The target was human ectonucleotide pyrophosphatase/phosphodiesterase 4 (ENPP4): LPPKLLLVSFDGFRADYLKNYEFPHLQNFIKEGVLVEHVKNVFITKTFPNHYSIVTGLYEESHGIVANSMYDAVTKKHFSDSNDKDPFWWNEAVPIWVTNQLQENRSSAAAMWPGTDVPIHDTISSYFMNYNSSVSFEERLNNITMWLNNSNPPVTFATLYWEEPDASGHKYGPEDKENMSRVLKKIDDLIGDLVQRLKMLGLWENLNVIITSDHGMTQCSQDRLINLDSCIDHSYYTLIDLSPVAAILPKINRTEVYNKLKNCSPHMNVYLKEDIPNRFYYQHNDRIQPIILVADEGWTIVLNESSQKLGDHGYDNSLPSMHPFLAAHGPAFHKGYKHSTINIVDIYPMMCHILGLKPHPNNGTFGHTKCLLVDQWCI

The starting binder was a nanobody, numbered sequentially along its chain: EVQLVESGGGLVQPGGSLRLSCAASGFTFDDYAMSWVRQAPGKGLEWVADIRQDGSEKDYVDSVKGRFTISRDNAKKSLYLQMNSLRAEDTAVYYCAKEGYDWLTGYSFDYRGQGTLVTVSS

Structure prediction before any mutation:
């Protein structure tokens, strides 16, 4: 039988939630599988870039989804919630579901994952749901398990996306133990439901399951605001993205805009594109704007006095608060093994190995994940 | 244009009851979760309760559990908060809010009304 893989993302699941809250179902999943305690994600630590990095193994500058809000200077196109399905944005890379379903006698399914409802290189996921946040986890699970069980050619790669705990992390902030405990218990119950459904359908023994996330969450405060309007007039630039990484397209001389911004706040770094730290791997794409502003952890860039989120993400990817975790279970994985850290781009070549796919050129290192796999020599 | 109009606040003695209402317009009410938030003098906004689009799930901050009940009437595009056993610490301006989530634009929280003042004083 061909190997099968279900990739599950719980958006905004900060790695240290595992230590600070109770997860009986997830802990049982880990006990019989593997855990990576920290996944170092890509900068910017936002939803779309990191979900696409997982499935392409590429840094953002290489796959072209460089933020949740983008502008392409060559074509003059704006990426937004009204045109995020234009293949133009996604075609700089080949995600794993495309490679998978182009193999003989294979198909791919998606119960929502960024990009799976887009015809990337003229290829859309064989089965997919259009994004709709009102669709329950149970319905997503019903669809994905139906496709895994009943499709011809068989579904060998499947995705399942859920919005929590990201939504609640923004709403309450990660330091609100009472509210976050309630939310995280609900998520653990959903993981229990997932495992039980896979067992009941006879999928559990021969399906590899990865449970991961795109980023974490940090606490924000109205005491930690950076008012951009106090430093620079709106007429001098076009704002492509605001916080915590602002993307600035100058309307006047770039050096002039930079000079107005560079001393705006001690809690914000201002970079000309060519001066963005090399460790971000965030420079070599036309969609990265000529000036970016990077707020310190927990600081929010605003245009005027406005309501603020109580939690946010998008900060420097070296921050432990921005890191998700990865857990996995199935025939490809060891049982009861813990690993400290991998890079989020390492997940792609591991998945390709599990599925017997030739990876496209990418930034992942298979060696970083080989200790998770039963068919590999760990040292 | 999203409009949220709160009403039903007032002065009440400790142990008393009030029922807050919020009339919504300018959006498809049934598509959004709704919440009540409050702001006590000199304090930030505090989430109080929320309710799912179809009314099937309700959540409350611990300090009001068992005393407050959130409800909605989708036909009337209205949100309600029944507040019983009121305490001095419940004194605040109460706002209703439209909540949304989109995986691209994130969590959204929109409270635009004037709010309704609840004062609990002996």
């Amino acid at each position: 039988l061909p190997p099968k893989l279900l990739l599950v993302s719980f958006d905004g699941f900060r790695a240290d939630y595992l230590k600070n809250y109770e997860f009986p179902h997830l802990q049982n999943f880990i006990k019989e599988g593997v855990l990576v305690e920290h996944v170092k994600n890509v900068f910017i630590t936002k939803t779309f870039p990191n979900h696409y990095s997982i499935v392409t193994g590429l840094y953002e500058e290489s796959h072209g989804i460089v933020a949740n809000s983008m502008y392409d200077a060559v074509t003059k196109k704006h990426f937004s919630d009204s045109n995020d399905k234009d293949p133009f944005w996604w075609n700089e890379a080949v995600p794993i579901w495309v490679t998978n379903q182009l193999q003989e006698n294979r198909s791919s399914a998606a119960a929502m994952w960024p990009g799976t409802d887009v015809p990337i290189h003229d290829t859309i996921s064989s089965y997919f749901m259009n994004y709709n946040s009102s669709v329950s986890f149970e319905e997503r699970l019903n669809n994905i398990t139906m496709w895994l069980n009943n499709s011809n050619p068989p579904v060998t790669f499947a995705t399942l996306y859920w919005e929590e705990p990201d939504a609640s992390g923004h709403k309450y902030g990660p330091e609100d133990k009472e509210n976050m405990s309630r939310v995280l218990k609900k998520i653990d119950d959903l993981i229990g439901d997932l495992v039980q459904r896979l067992k009941m359908l006879g999928l559990w023994e021969n399906l590899n399951v990865i449970i991961t996330s795109d980023h974490g969450m940090t606490q924000c405060s109205q005491d930690r605001l950076i008012n951009l309007d106090s430093c620079i007039d709106h007429s001098y630039y076009t704002l492509i993205d605001l916080s915590p990484v602002a993307a600035i397209l100058p309307k006047i001389n770039r050096t002039e805009v930079y000079n107005k911004l560079k001393n705006c706040s001690p809690h914000m770094n201002v970079y000309l594109k060519e001066d963005i730290p090399n460790r971000f791997y965030y420079q070599h794409n036309d969609r990265i704007q000529p000036i970016i502003l990077v707020a310190d952890e927990g600081w929010t860039i605003v245009l005027n006095e406005s309501s603020q989120k109580l939690g946010d993400h998008g900060y420097d990817n070296s921050l432990p608060s921005m890191h998700p975790f990865l857990a996995a279970h199935g025939p490809a994985f060891h049982k009861g093994y813990k690993h400290s850290t991998i890079n989020i781009v390492d997940i792609y070549p591991m998945m390709c190995h599990i599925l017997g796919l030739k990876p496209h050129p990418n930034n992942g290192t298979f060696g970083h994940t080989k200790c998770l796999l039963v068919d590999q020599w760990c040292i | 244009e999203v409009q949220l109009v709160e009403s039903g606040g007032g002065l009440v003695q400790p142990g008393g009851s009030l029922r807050l209402s919020c009339a919504a317009s300018g959006f498809t009410f049934d598509d959004y979760a709704m919440s009540w938030v409050r702001q006590a003098p000199g304090k930030g906004l505090e989430w109080v309760a929320d309710i799912r689009q179809d009314g099937s799930e309700k959540d409350y901050v611990d300090s009001v559990k068992g005393r407050f009940t959130i409800s909605r009437d989708n036909a009337k595009k209205s949100l309600y908060l029944q507040m019983n056993s009121l305490r001095a610490e419940d004194t605040a301006v109460y706002y209703c809010a439209k909540e949304g989530y989109d995986w691209l634009t994130g969590y959204s929280f929109d409270y635009r009304g004037q709010g309704t003042l609840v004062t609990v004083s002996s």

All structures and outcomes were computed rather than measured, so every statement about binding is a prediction drawn from a modeled interface.

Candidate 1 introduced R52W and D59Y into the starting design. When these changes were modeled, the complex with the target was destabilized. Binder Asp59 had formed salt bridges with target Arg182 and Lys186, and Tyr59 exchanged them for packing against Tyr172, Asn179 and Arg182. Binder Arg52 had only grazed target Ser134, and Trp52 found no lasting partner. The nanobody's Trp47 also lost its packing against target Lys171 and Arg182. This candidate alone could not show which change was responsible, and the starting design remained the running best.

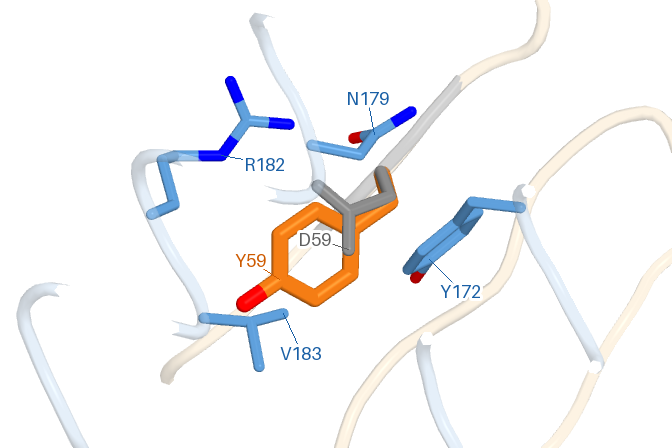
D59Y is shown near target Tyr172, Asn179, Arg182 and Val183, with the old binder laid onto the new pose, the old side chain gray, the new one orange and target residues blue. Throughout, dashed lines are the polar contacts of just the one model drawn; a bond that most other predictions lack is treated as absent in the text.

Candidate 2 combined R52Y and W103L. With these changes, the predicted hold of the binder on the target loosened greatly. Binder Trp103, in CDR3, had nestled among target Phe48, Met112, Trp113, Pro114, Tyr131 and Tyr161, a largely aromatic pocket suited to a broad indole ring. The altered nanobody could not be placed reliably, so its contacts were unknown. Leucine probably filled the pocket poorly, although R52Y may have contributed. Neither change was kept.

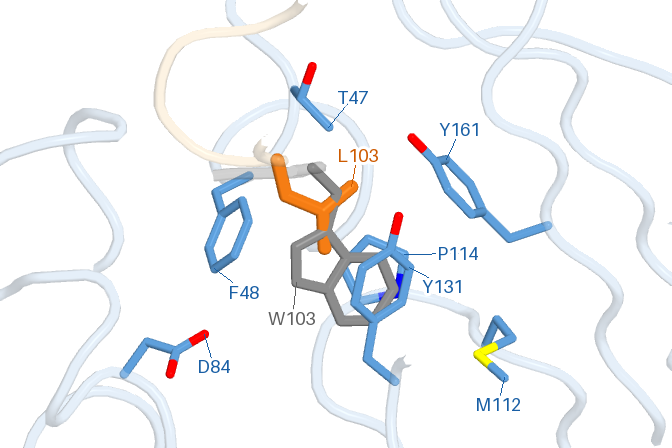
W103L is shown with target residues including Phe48, Met112, Pro114, Tyr131 and Tyr161.

Candidate 3 carried D59Y alone, and predicted affinity rose. In place of the aspartate's salt bridges, binder Tyr59 lay against target Tyr172, Asn179, Arg182 and Val183. Nearby, the backbone of binder Tyr60 gained a hydrogen bond to target Asn179, and binder Arg52 gained one to target Tyr172, despite approaching the like-charged Lys171. This helical surface apparently rewarded a ring that covered it more than a charge that complemented it. Candidate 1 differed only by R52W, which marked tryptophan as unfavorable in that background. Candidate 3 became the running best.

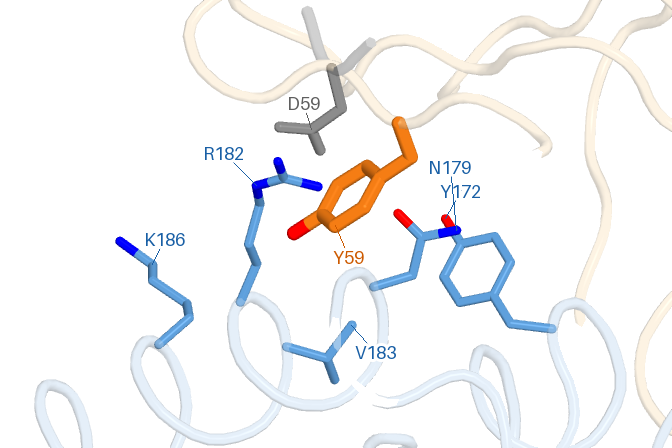
D59Y is shown with target Tyr172, Asn179, Arg182, Val183 and Lys186.

Candidate 4 made the changes R52W, K98R and D102N, which left the stability of the modeled complex about the same. In the running best, binder Arg52 formed a salt bridge with target Glu164 and hydrogen bonds with Ser168 and Tyr172. Trp52 kept the bond to Tyr172, leaned against target Lys186 and removed the positive charge near Lys171, while binder Glu57 gained salt bridges to target Arg182 and Lys186. These gains and losses may have canceled. Binder Arg98 made no persistent contact, and Asn102 only brushed the target. The changes were not adopted.

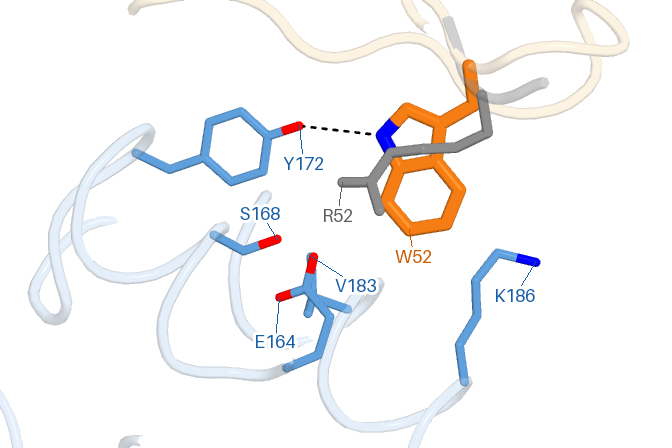
R52W is shown with target Glu164, Ser168, Tyr172, Val183 and Lys186.

Candidate 5 combined R52Y, Y59D and W103Y, and the binder's predicted hold weakened sharply. Binder Tyr103 stayed in the pocket and formed hydrogen bonds with target Lys85 and Tyr131, but no longer packed against Met112 or Trp113. Binder Tyr52 lost the arginine's polar contacts, and Asp59 retained only target Arg182 from the patch that tyrosine had covered. Both CDR2 and CDR3 thus gave up contacts, and the loss could not be assigned to one change. The running best stood.

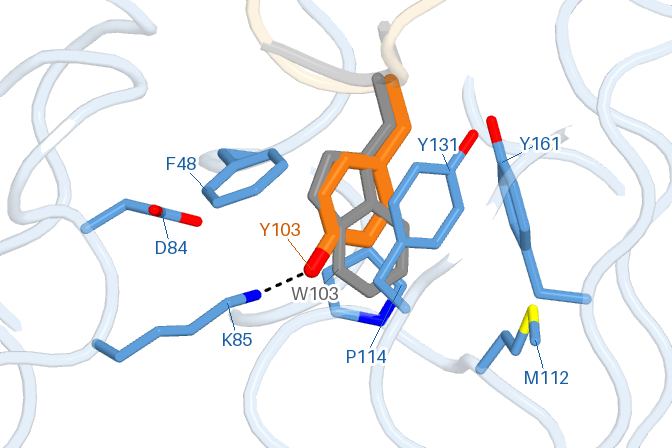
W103Y is shown with target residues including Phe48, Lys85, Met112, Tyr131 and Tyr161.

Candidate 6 carried R52K, Y59D and G100S, and predicted affinity fell. Binder Asp59 recovered its salt bridges to target Arg182 and Lys186, but the ring packing disappeared, as did the bond from binder Tyr60 to target Asn179. Neither Lys52 nor Ser100 of the binder engaged the target consistently. Lysine preserves arginine's charge but lacks its flat array of hydrogen bond donors, which may explain the missing contacts at position 52, though Arg52 had also done little alongside Asp59. The changes were discarded.

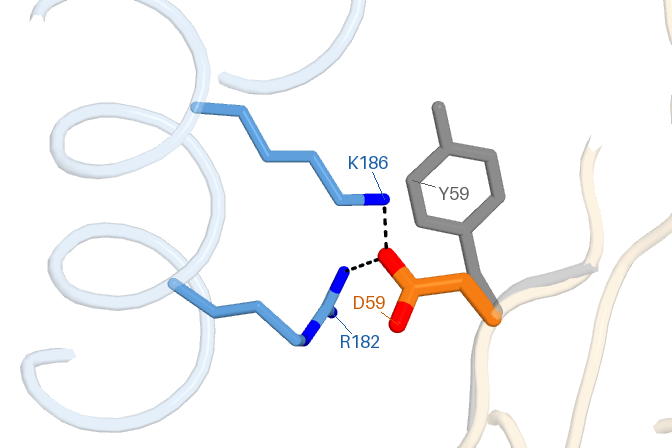
Y59D is shown with target Arg182 and Lys186, with the old binder laid onto the new pose.

Candidate 7 introduced R52Y, Y59D and Y111S. When they were modeled, the complex was strongly destabilized. Binder Tyr52 formed a hydrogen bond with target Lys186 in place of the arginine's links to Glu164, Ser168 and Tyr172. Binder Asp59 merely skimmed target Tyr172, and Ser111 lost a marginal contact with target Gln308. The depleted CDR2 interface was a plausible cause, although no change was isolated, and none was kept.

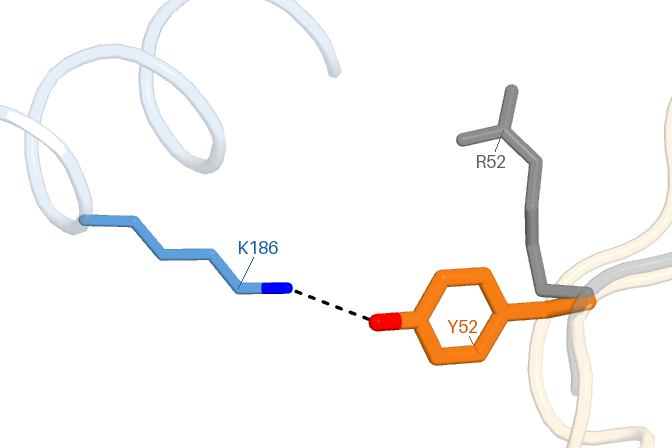
R52Y is shown with target Lys186, with the old binder laid onto the new pose.

Candidate 8 combined R52Y, G100S and W103I, and the predicted hold on the target became much looser. Binder Ile103 still met target Phe48, Tyr131 and Tyr161 but lost Met112, Trp113 and Pro114, while binder Tyr52 and Ser100 had no stable partners. Tyr59 was still present in the binder and did not prevent the decline. An underfilled pocket again fitted the result, with the caveat that every replacement of Trp103 had come with R52Y. The running best was unchanged.

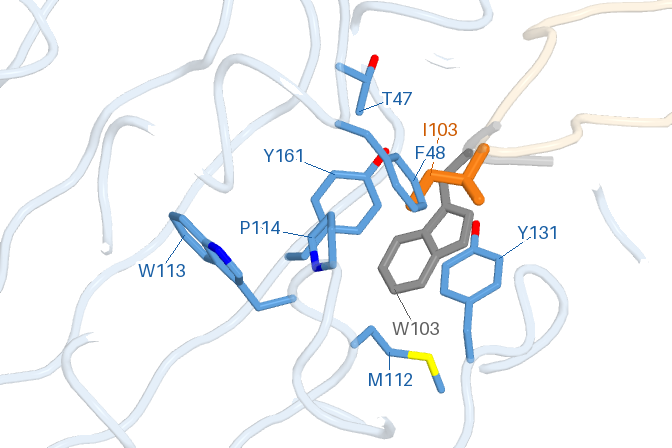
W103I is shown with target residues including Phe48, Met112, Trp113, Pro114, Tyr131 and Tyr161.

Candidate 9 altered CDR3 with D102N, L104Q, T105R and Y107F, and predicted affinity increased. Binder Leu104 had rested against target Phe48, Asn68, Phe79 and Asp84. Gln104 kept Phe48 and Asn68, shifted toward Ser80 and Asp81, and added hydrogen bonds to the target backbone at Asn68 and Asp81, which a leucine side chain cannot make. Binder Arg105 formed a salt bridge with target Asp81, where threonine had made no lasting contact.

Binder Asn102 remained peripheral but removed a negative charge near that aspartate, and Phe107 lay against target Lys171 as tyrosine had. Together the changes appeared to suit this polar, acidic patch, although none could be credited individually. All four entered the running best.

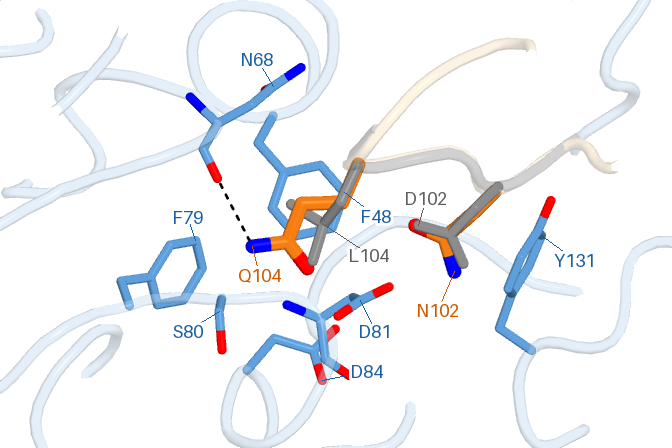
L104Q and D102N are shown with target residues including Phe48, Asn68, Ser80, Asp81 and Tyr131.

Candidate 10 paired R52W with S108H, and the stability of the modeled complex was essentially unaffected. Binder Trp52 again traded the salt bridge with target Glu164 for packing against Lys186, while keeping the hydrogen bond to Tyr172. Binder His108, like the serine before it, had no regular partner. New framework contacts with target Gln222 and Ser307 may have been offset by lost packing against Lys171 and a lost bond from binder Gln104 to target Asp81. The pair was not adopted.

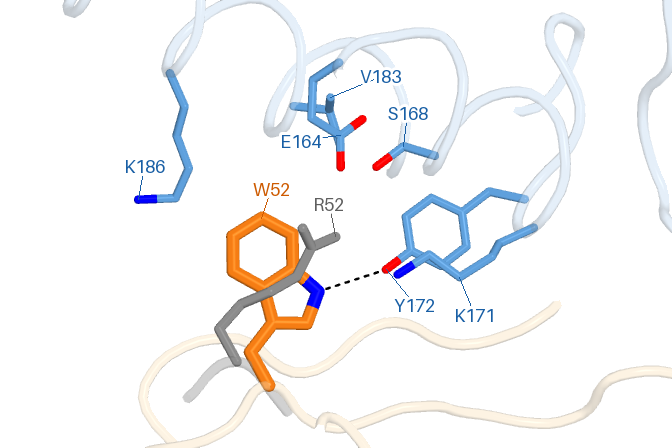
R52W is shown with target residues including Glu164, Lys171, Tyr172 and Lys186.

Candidate 11 paired R52W with D54S. With these changes, the binder's predicted hold tightened slightly. Binder Trp52 gave up target Glu164, kept the bond to Tyr172 and packed against both Val183 and Lys186, while binder Glu57 gained a salt bridge to target Arg182. Position 54 made no sustained contact before or after. Removing a positive charge beside target Lys171 may have helped, but R52W had also appeared in unfavorable and neutral candidates, so any benefit seemed to depend on its surroundings. Both changes were carried forward.

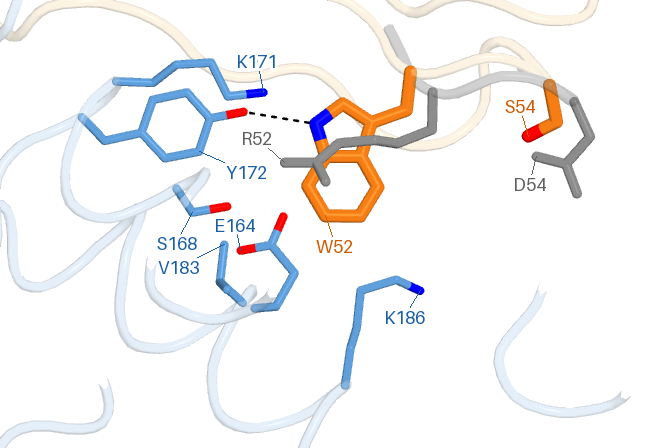
R52W and D54S are shown with target residues including Glu164, Lys171, Tyr172, Val183 and Lys186.

Candidate 12 carried K98R and S108H, and predicted affinity edged up. Neither binder position held a steady contact with the target before or after, so the contacts did not explain this small gain. The candidate became the running best.

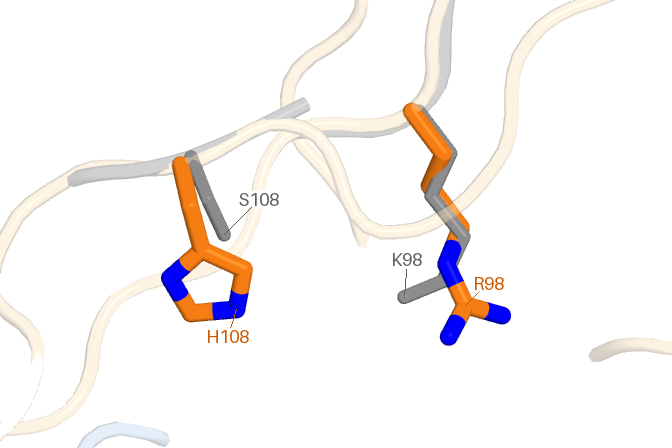
K98R and S108H are shown, with no target residue close enough to be drawn.

Candidate 13 introduced N102K alone. When it was modeled, the complex was severely destabilized. Binder Asn102 had only brushed target Asp81 and Tyr131, yet with lysine no reliable binding arrangement emerged, leaving no new contacts to interpret. A long, positive side chain beside binder Trp103 and near Arg105 may have disturbed the loop in a way that the shorter aspartate and asparagine did not. Asn102 was retained.

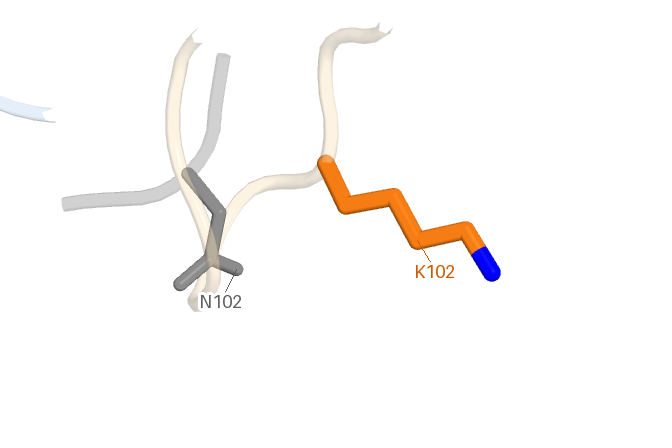
N102K is shown with the old binder laid onto the new pose and no target residue close enough to be drawn.

Candidate 14 made the single change Y101M, and the predicted hold loosened greatly. Binder Tyr101 had packed against target Glu163, Asp166 and Ala167 and formed a hydrogen bond with Asp166. Met101 kept the backbone bond to target Ser133 and touched Ser133, Glu163 and Ala167, but lost Asp166 altogether. The backbone bond from binder Trp103 to target Tyr131 also disappeared. Flexible methionine probably could not replace a rigid ring presenting a hydroxyl to an acidic partner, and Tyr101 was retained.

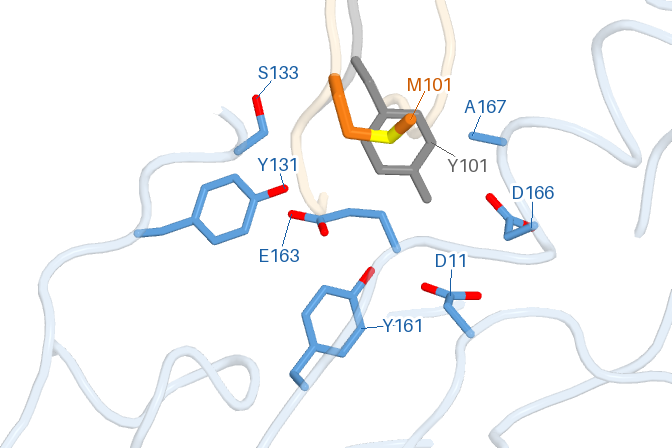
Y101M is shown with target residues including Tyr131, Ser133, Glu163, Asp166 and Ala167.

The best design overall was candidate 12, which carried R52W, D54S, D59Y, K98R, D102N, L104Q, T105R, Y107F and S108H. Its interface was modeled with confidence, and it was predicted to bind far better than the starting design.

Its sequence was: EVQLVESGGGLVQPGGSLRLSCAASGFTFDDYAMSWVRQAPGKGLEWVADIWQSGSEKYYVDSVKGRFTISRDNAKKSLYLQMNSLRAEDTAVYYCAREGYNWQRGFHFDYRGQGTLVTVSS

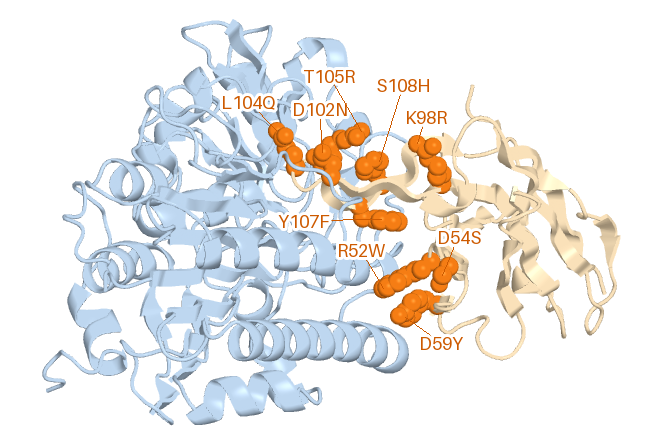
The final complex is shown with the target pale blue, the binder pale orange and the side chains that differ from the start as orange spheres.

Taken together, the predictions favored a binder anchored by aromatic side chains: Trp103 in the target pocket around Phe48, Trp113 and Tyr161, Tyr101 bonded to target Asp166, and Tyr59 across target Tyr172, Asn179, Arg182 and Val183. Single changes supported the two tyrosines, whereas the case for Trp103 rested on its contacts and on combined changes. Around these anchors, the favored design offered hydrogen bonding and positive charge to the target's Asn68 and Asp81 patch through Gln104 and Arg105. It met target Lys171 with acidic Asp50 and Glu99 and an aromatic ring at 107, and target Arg182 and Lys186 with Glu57.

Binder position 52 accommodated arginine or, in some backgrounds, tryptophan, each able to donate a hydrogen bond to target Tyr172. The predictions argued against aspartate at 59, methionine at 101 and lysine at 102, and against combinations that placed tyrosine at 52 or a smaller side chain at 103.